Mutations in a nanobody designed against nitrogen regulatory protein P-II

Target, P-II from Alphaproteobacteria: MIETVTRKRIEILADTALLTRVTDAIERADITGWSVTPVLSGKGSDGHWREERVMGTDKVIVLTIAAEDKAMALAEDLAPVLTKYGFILSMWDVQVIRGERF

Starting nanobody: QVQLVESGGGLVQAGGSLRLSCAASGFIPGILVDAWYRQAPGKEREWVAAIAARSGSTKYADSVKGRFTISRDNAKNTVYLQMNSLKPEDTAVYYCYVHASSKYWGQGTQVTVSA

The predicted pose of the binder on its target:
């Protein structure tokens, strides 16, 4: 029988140059892991990121999973950064196998 | 194996300038961000500046904005921090940081700014 626990999956769309601000906040929230994926292209509602030229990745998506209290702490820690730079933080409930690691 | 080596630190009087360098020994594939952090005695390590490796977009901590400039020389695989109008408050060990497939830290270089 596989046991699961409910956790928050967190996705943060951010400027690449500010990646360490996001990962520092994740670590301050005592969240043990995260993944970063570069965004090849996209179009946002509050800004645009062009694709006429291949200059490199200006945006990343940072992904993590955390217990709800840590997820909320992370969101509160990042709130000024989200507002100032227009990042998008979203989260939703997921079932996690081996959830004691998160 | 990858090592980051900072250089360019030293003792300088207030109002002076220093240029820090961070050279990578070995190849680091997939670099997303080069950054500088600093740590003053008894304080937590703090972010100073960052550059997105491919686009060249830069960001700075408010305390250094207008005085410090981060740049990258792709041919030399070296990132720089030009520090102007230095203040005693800038005294710290400065660390180079690279975010790629892993996180890489240098050993640090001391910057001391006398009044």
């Amino acid at each position: 029988m596989i046991e699961t626990v409910t956790r928050k999956r967190i996705e943060i769309l951010a400027d690449t140059a500010l990646l360490t601000r996001v990962t520092d906040a994740i670590e301050r929230a005592d969240i043990t892991g995260w993944s970063v994926t570069p965004v090849l292209s996209g179009k946002g509602s509050d800004g645009h990121w062009r694709e006429e030229r291949v200059m490199g990745t200006d945006k990343v998506i940072v992904l993590t999973i955390a217990a709800e209290d840590k997820a909320m702490a992370l969101a509160e820690d990042l709130a000024p950064v989200l507002t100032k730079y227009g990042f998008i933080l979203s989260m939703w409930d997921v079932q996690v196998i081996r959830g004691e690691r998160f | 194996q990858v090592q980051l080596v900072e250089s360019g630190g030293g003792l300088v009087q207030a109002g002076g300038s220093l240029r820090l360098s961070c050279a990578a020994s070995g190849f680091i594939p997939g670099i997303l961000v080069d950054a500088w952090y600093r740590q003053a005695p008894g304080k937590e390590r703090e972010w100073v500046a960052a550059i997105a490796a491919r686009s060249g977009s830069t960001k700075y901590a408010d305390s250094v904005k207008g005085r410090f400039t981060i740049s990258r020389d792709n041919a030399k695989n070296t990132v720089y921090l030009q520090m102007n109008s230095l203040k005693p408050e800038d005294t710290a060990v400065y660390y180079c940081y690279v975010h790629a497939s892993s996180k890489y830290w240098g050993q640090g270089t001391q910057v001391t700014v006398s009044a």

The site centers on a target helix bearing Leu19, Thr20, Arg21 and Asp24, and on the preceding loop, Thr16 to Leu18. Trp34, Val36, Lys84 and the loop from Met55 to Asp58 flank it. The nanobody engages this surface through all three CDRs and its framework, where Tyr37 and Trp47 hydrogen-bond to target Thr20. Both chains are numbered sequentially, without an antibody numbering scheme.

All structures and effects described here are computed predictions, and none has been checked by experiment. Every mutation is in the nanobody, and each mutant is compared with the baseline, the best design up to that point.

A50I, in CDR2, is expected to hurt. Nanobody Ala50 only grazes target Ala17, and with isoleucine the complex cannot be modelled reliably. The branched side chain may need more room than this position offers. The starting design remains the baseline.

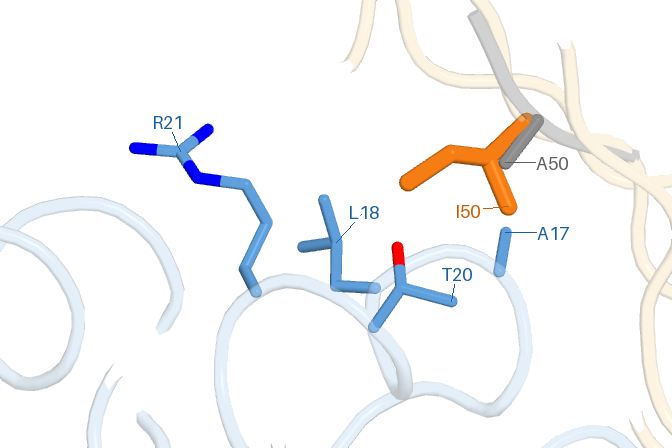
A50I overlaid on the baseline pose near target Ala17, Leu18, Thr20 and Arg21, with the old side chain gray, the new one orange and target residues blue. Here and below, any dashes link polar atoms that lie close in one sampled model; the discussion ignores those that don't recur across predictions.

The CDR2 pair A50K and S55R is predicted to be deleterious. Nanobody Ser55 originally hydrogen-bonds to target Asp58. Arginine could in principle pair with that carboxylate, but the mutant has no dependable binding geometry. Crowding by lysine at position 50 is a possible cause, though the two mutations cannot be separated.

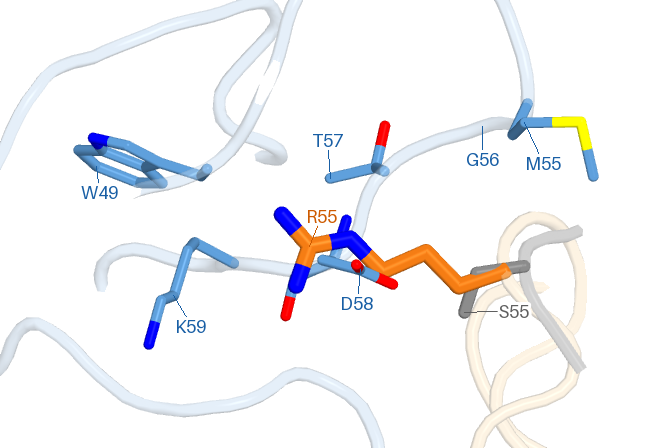
S55R overlaid on the baseline pose beside the target loop from Met55 to Lys59.

Combining L32T in CDR1 with H99E in CDR3 is also expected to hurt. In the baseline, Leu32 lies loosely near target Leu19 and Val36, while His99 rests against target Leu19 and Trp34. The mutant's placement is uncertain. A smaller polar residue and a carboxylate are plausibly poor partners for this largely nonpolar patch.

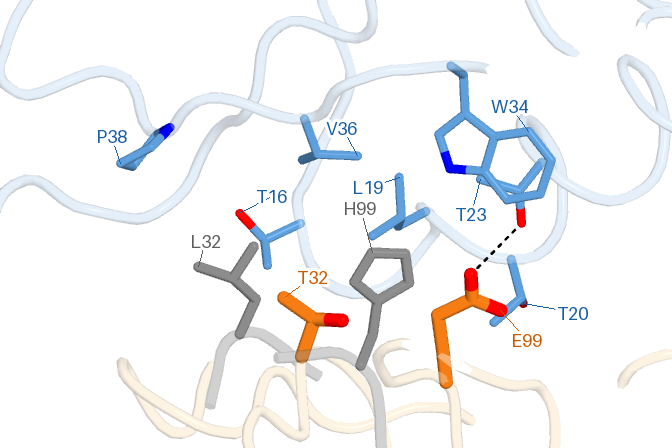
L32T and H99E with target Leu19, Trp34, Val36 and neighboring residues.

K103R, in CDR3, is predicted to be beneficial and is carried forward. Lysine and arginine both form a salt bridge with target Glu27 and lie against target Trp34. The flat guanidinium group may suit the indole ring better, but the unchanged contacts do not themselves explain the gain.

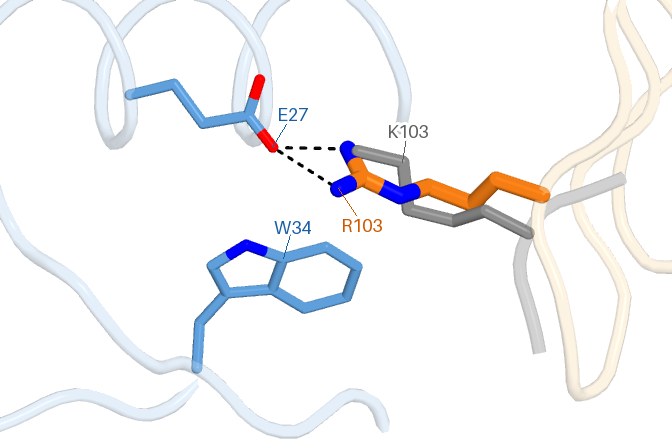
K103R with target Glu27 and Trp34.

T58S in CDR2 together with H99Y is expected to help, and this mutant becomes the baseline. Nanobody residue 58 makes only marginal contact with target Ala17 in either form. Tyr99 keeps the histidine's contact with target Leu19, extends to Thr20, Thr23 and Val36, and hydrogen-bonds to Trp34. Nanobody Val33 also gains contact with target Thr20. A larger ring with a polar tip appears well suited to this patch, although the tyrosine is not tested apart from T58S.

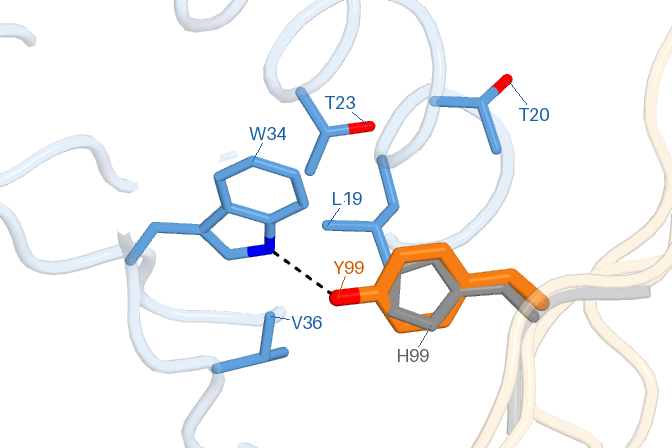
H99Y with target Leu19, Thr20, Thr23, Trp34 and Val36.

The CDR2 mutations S55T and K59T are predicted to be neutral together and are not retained. Thr55 preserves the serine's hydrogen bond to target Asp58. Nanobody Lys59, which in this baseline forms a salt bridge with target Asp15 and contacts Ala17 and Leu18, gives way to a threonine that reaches only Leu18. Nanobody Tyr99 also loses contact with target Thr20. The salt bridge therefore seems dispensable.

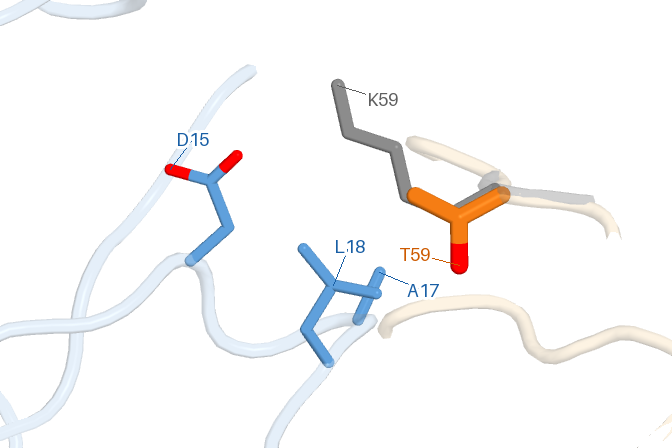
K59T with target Asp15, Ala17 and Leu18.

Y99S is expected to hurt severely. Serine barely reaches target Leu19 and gives up the tyrosine's contacts with Thr20, Thr23 and Val36, along with its hydrogen bond to Trp34. Nanobody Val33 loses target Thr20 as well. This single mutation marks Tyr99 as a major contributor and suggests that a hydroxyl is of little use without the ring that positions it and covers the patch.

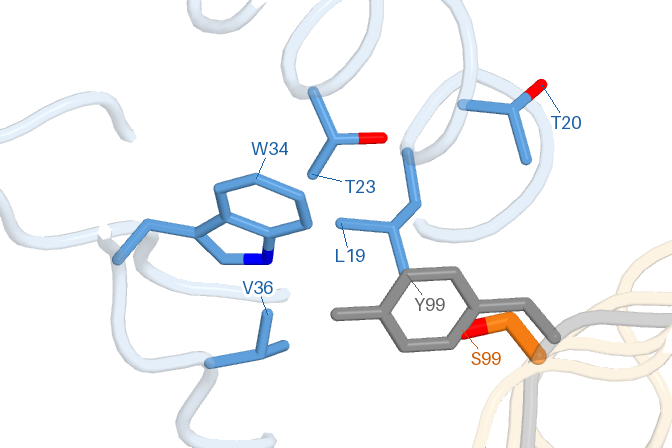
Y99S with target Leu19, Thr20, Thr23, Trp34 and Val36.

A strongly deleterious effect is predicted for Y99R with R103F. The pair removes both the tyrosine from its patch and the charge that pairs with target Glu27, and no credible complex emerges. Loss of Tyr99 could be enough, given the serine result, so the effect of Phe103 remains unknown.

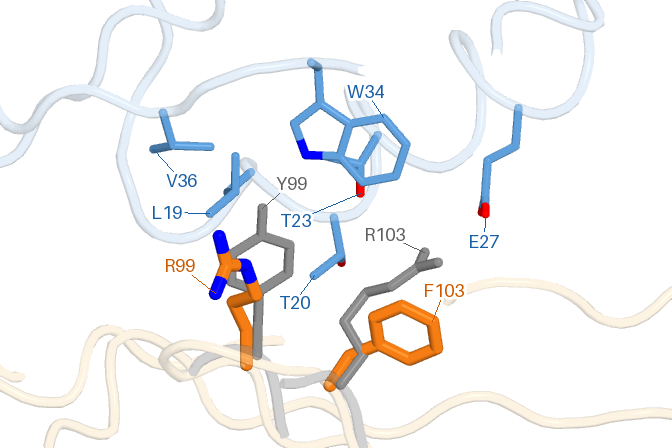
Y99R and R103F overlaid on the baseline pose near target Leu19, Glu27, Trp34 and Val36.

The triple mutant A35V, R54T and S57N is expected to help and becomes the baseline. In CDR1, Val35 sits against target Thr20, which alanine had only brushed. In CDR2, Thr54 contacts target Met55 where arginine had no stable partner, and Asn57 turns a marginal approach to target Asp58 into close contact and a hydrogen bond. Nanobody Val33 shifts from target Thr16 and Thr20 to Ala17, and Tyr99 loses target Thr23. The fit seems to improve at both the helix and the flanking loop, but this mutant alone cannot apportion the gain.

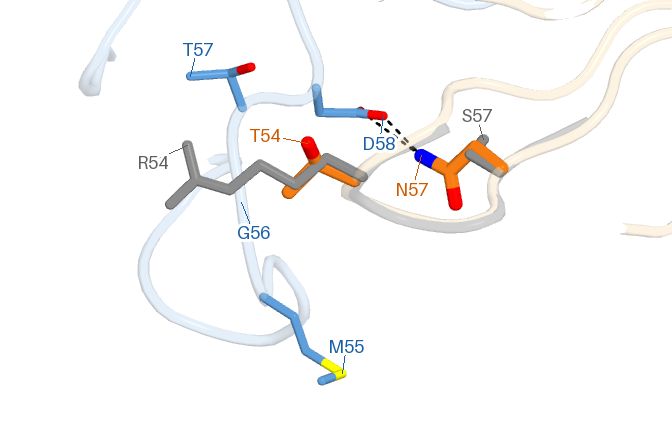
R54T and S57N with target Met55, Gly56, Thr57 and Asp58.

V33N with K59W is predicted to be highly deleterious. Baseline Val33, in CDR1, lies against target Ala17 and Leu19, and Lys59 bridges to target Asp15. The mutant cannot be placed with confidence. An amide facing those nonpolar side chains could be costly, as could the bulk of tryptophan, and this comparison does not distinguish them.

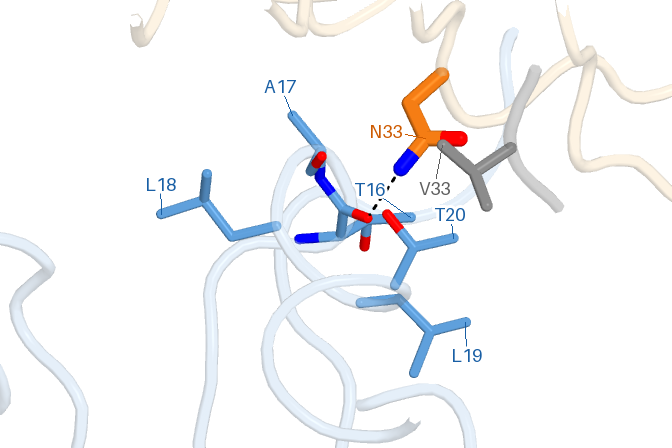
V33N with the target segment from Thr16 to Thr20.

The reversion T54R is predicted to be neutral, and threonine stays. Arginine gives up the contact with target Met55 and only skims Pro38 and Asp58, while nanobody Asn57 loses its hydrogen bond to target Asp58. Neither interaction seems essential. The triple mutant's gain therefore probably comes from A35V, S57N or both.

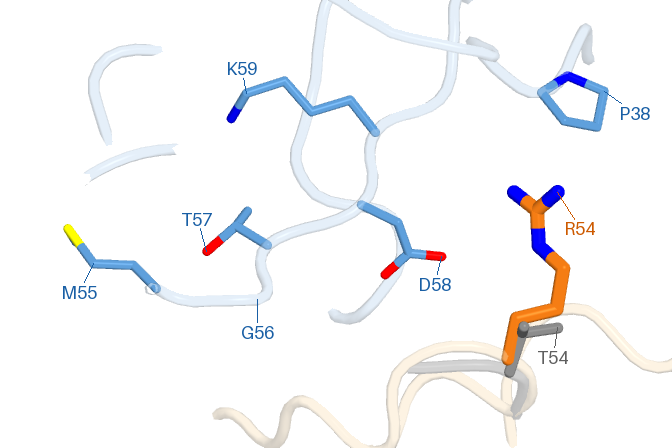
T54R with target Pro38 and the loop from Met55 to Lys59.

V33K combined with Y97K is expected to hurt greatly. Nanobody Val33 contacts target Ala17 and Leu19, and Tyr97, in CDR3, rests against target Thr20. With both replaced, the binding geometry is unresolved. Burying charged amines against uncharged residues at the center of the site is a likely penalty, though either lysine could be responsible.

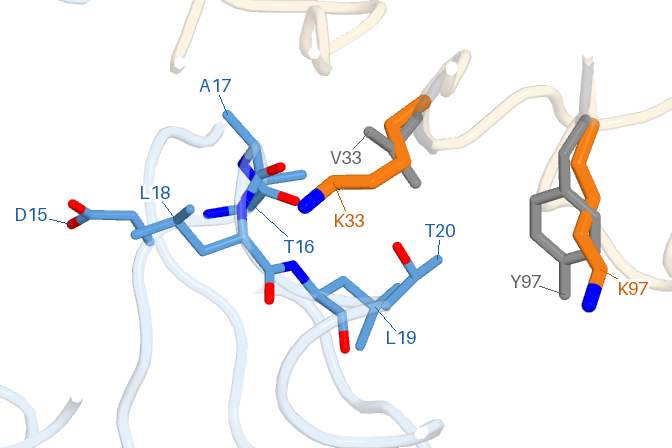
V33K and Y97K overlaid on the baseline pose along target Asp15 to Thr20.

L32M with A52H is predicted to be deleterious. Met32 keeps the leucine's contact with target Leu19. His52, in CDR2, retains the alanine's contacts with target Thr16 and Ala17 and adds Thr57. Elsewhere, nanobody Val33 gains target Thr16 and Lys59 loses target Ala17. These contacts offer no clear explanation, though the larger ring may disturb the fit against the loop.

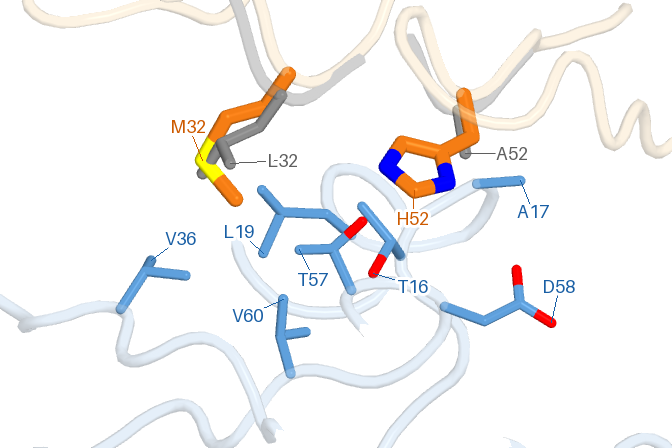
L32M and A52H with target Thr16, Ala17, Leu19 and Thr57.

K59W on its own is expected to make little difference and is not adopted. Tryptophan exchanges the salt bridge to target Asp15 for a hydrogen bond, keeps Leu18, and contacts Tyr85 in place of Ala17. Nanobody position 59 thus appears to accept quite different side chains. This points to V33N as the likely cause of the large loss when the two were combined.

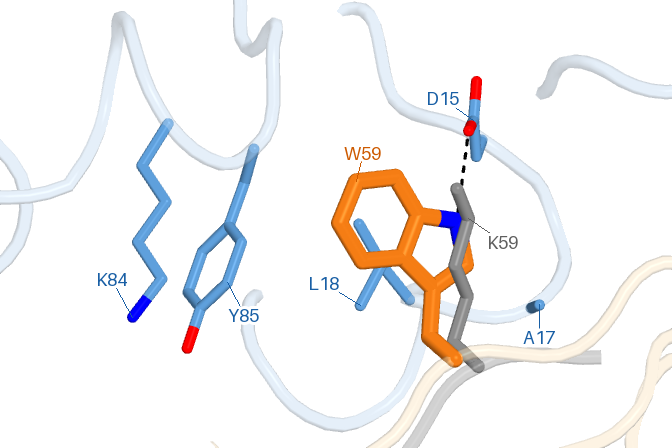
K59W with target Asp15, Ala17, Leu18, Lys84 and Tyr85.

For A50Y with T54A, the predicted effect is strongly deleterious. A large ring replaces the methyl group near target Ala17, the threonine contacting target Met55 is shortened, and the model finds no convincing arrangement. Because Thr54 has already proved replaceable, Tyr50 is the likelier cause. Every larger residue tried at position 50 accompanies a loss, consistent with limited space.

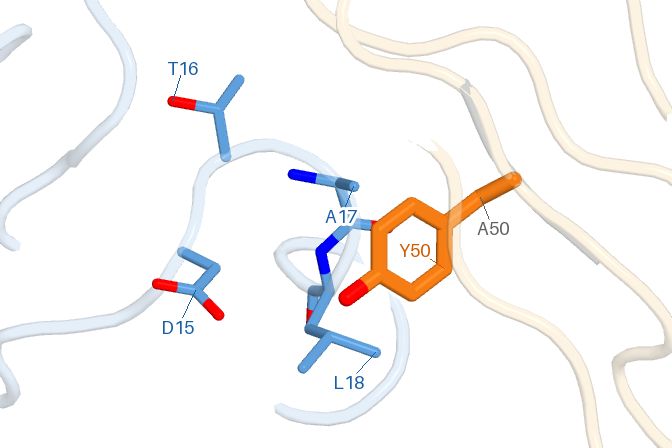
A50Y overlaid on the baseline pose near target Asp15, Thr16, Ala17 and Leu18.

A52G is expected to hurt. Nanobody Ala52 fits against target Thr16 and Ala17, whereas glycine keeps only a slight contact with Ala17. Nanobody Ser55 also loses its hydrogen bond to target Asp58. The methyl group probably fills a small space and steadies CDR2. Together with the histidine mutant, this suggests a narrow size preference.

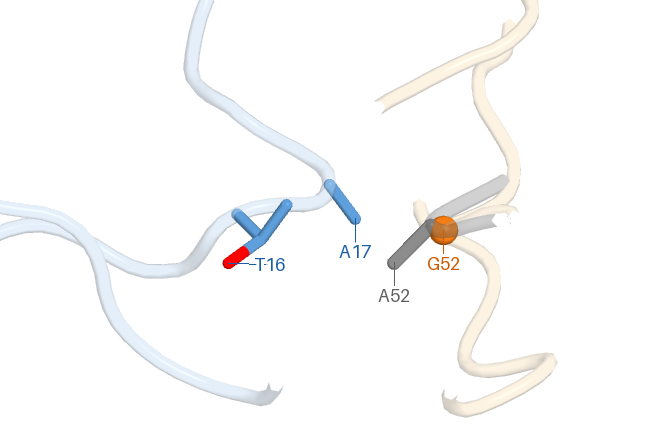
A52G with target Thr16 and Ala17.

T54G is predicted to be neutral, leaving the baseline unchanged. Glycine loses the contact with target Met55 and only just approaches Gly56. Arginine, threonine and glycine all fare similarly at nanobody position 54, so its side chain appears to contribute little.

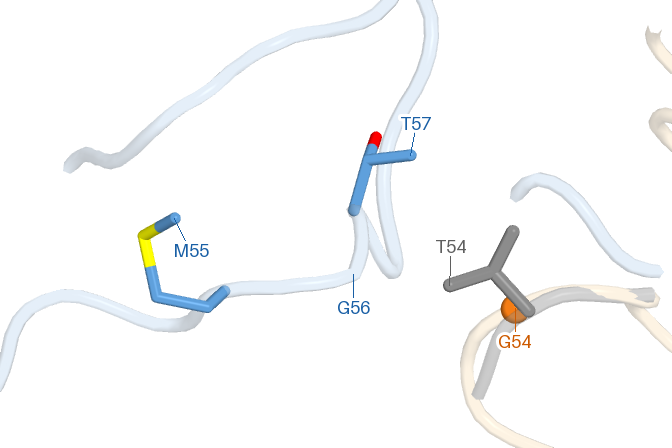
T54G with target Met55, Gly56 and Thr57.

The best design overall carries A35V, R54T, S57N, T58S, H99Y and K103R. It is predicted to be far better than the starting nanobody, although its interface is modelled with only moderate confidence.

Final nanobody: QVQLVESGGGLVQAGGSLRLSCAASGFIPGILVDVWYRQAPGKEREWVAAIAATSGNSKYADSVKGRFTISRDNAKNTVYLQMNSLKPEDTAVYYCYVYASSRYWGQGTQVTVSA

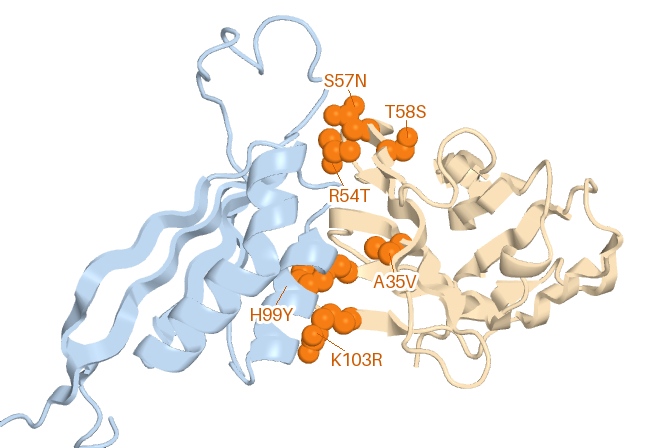
The final complex, with the target pale blue, the nanobody pale orange and side chains that differ from the start shown as orange spheres.

The predictions favor a binder that covers target Ala17, Leu19, Thr20 and Val36 with closely fitting, uncharged side chains. The clearest preference is for tyrosine at nanobody position 99, where it spans the patch and hydrogen-bonds to target Trp34. Valine at 33 and alanine at 50 and 52 are favored beside target Thr16 to Leu19. Nanobody Val35 and Tyr97 flank target Thr20, and Tyr37 and Trp47 hydrogen-bond to it, though these residues are not tested individually.

At the margins, the predictions favor arginine at nanobody position 103 against target Trp34, although its salt bridge to Glu27 does not persist in the final model. Small polar residues at 55 and 57 suit target Asp58, while positions 54 and 59 tolerate varied side chains. The changes to avoid are added bulk at 50, removal of the methyl group at 52 or the ring at 99, and, on the evidence of combined mutations, polar or charged replacements for Val33 and new charges against the center of the site.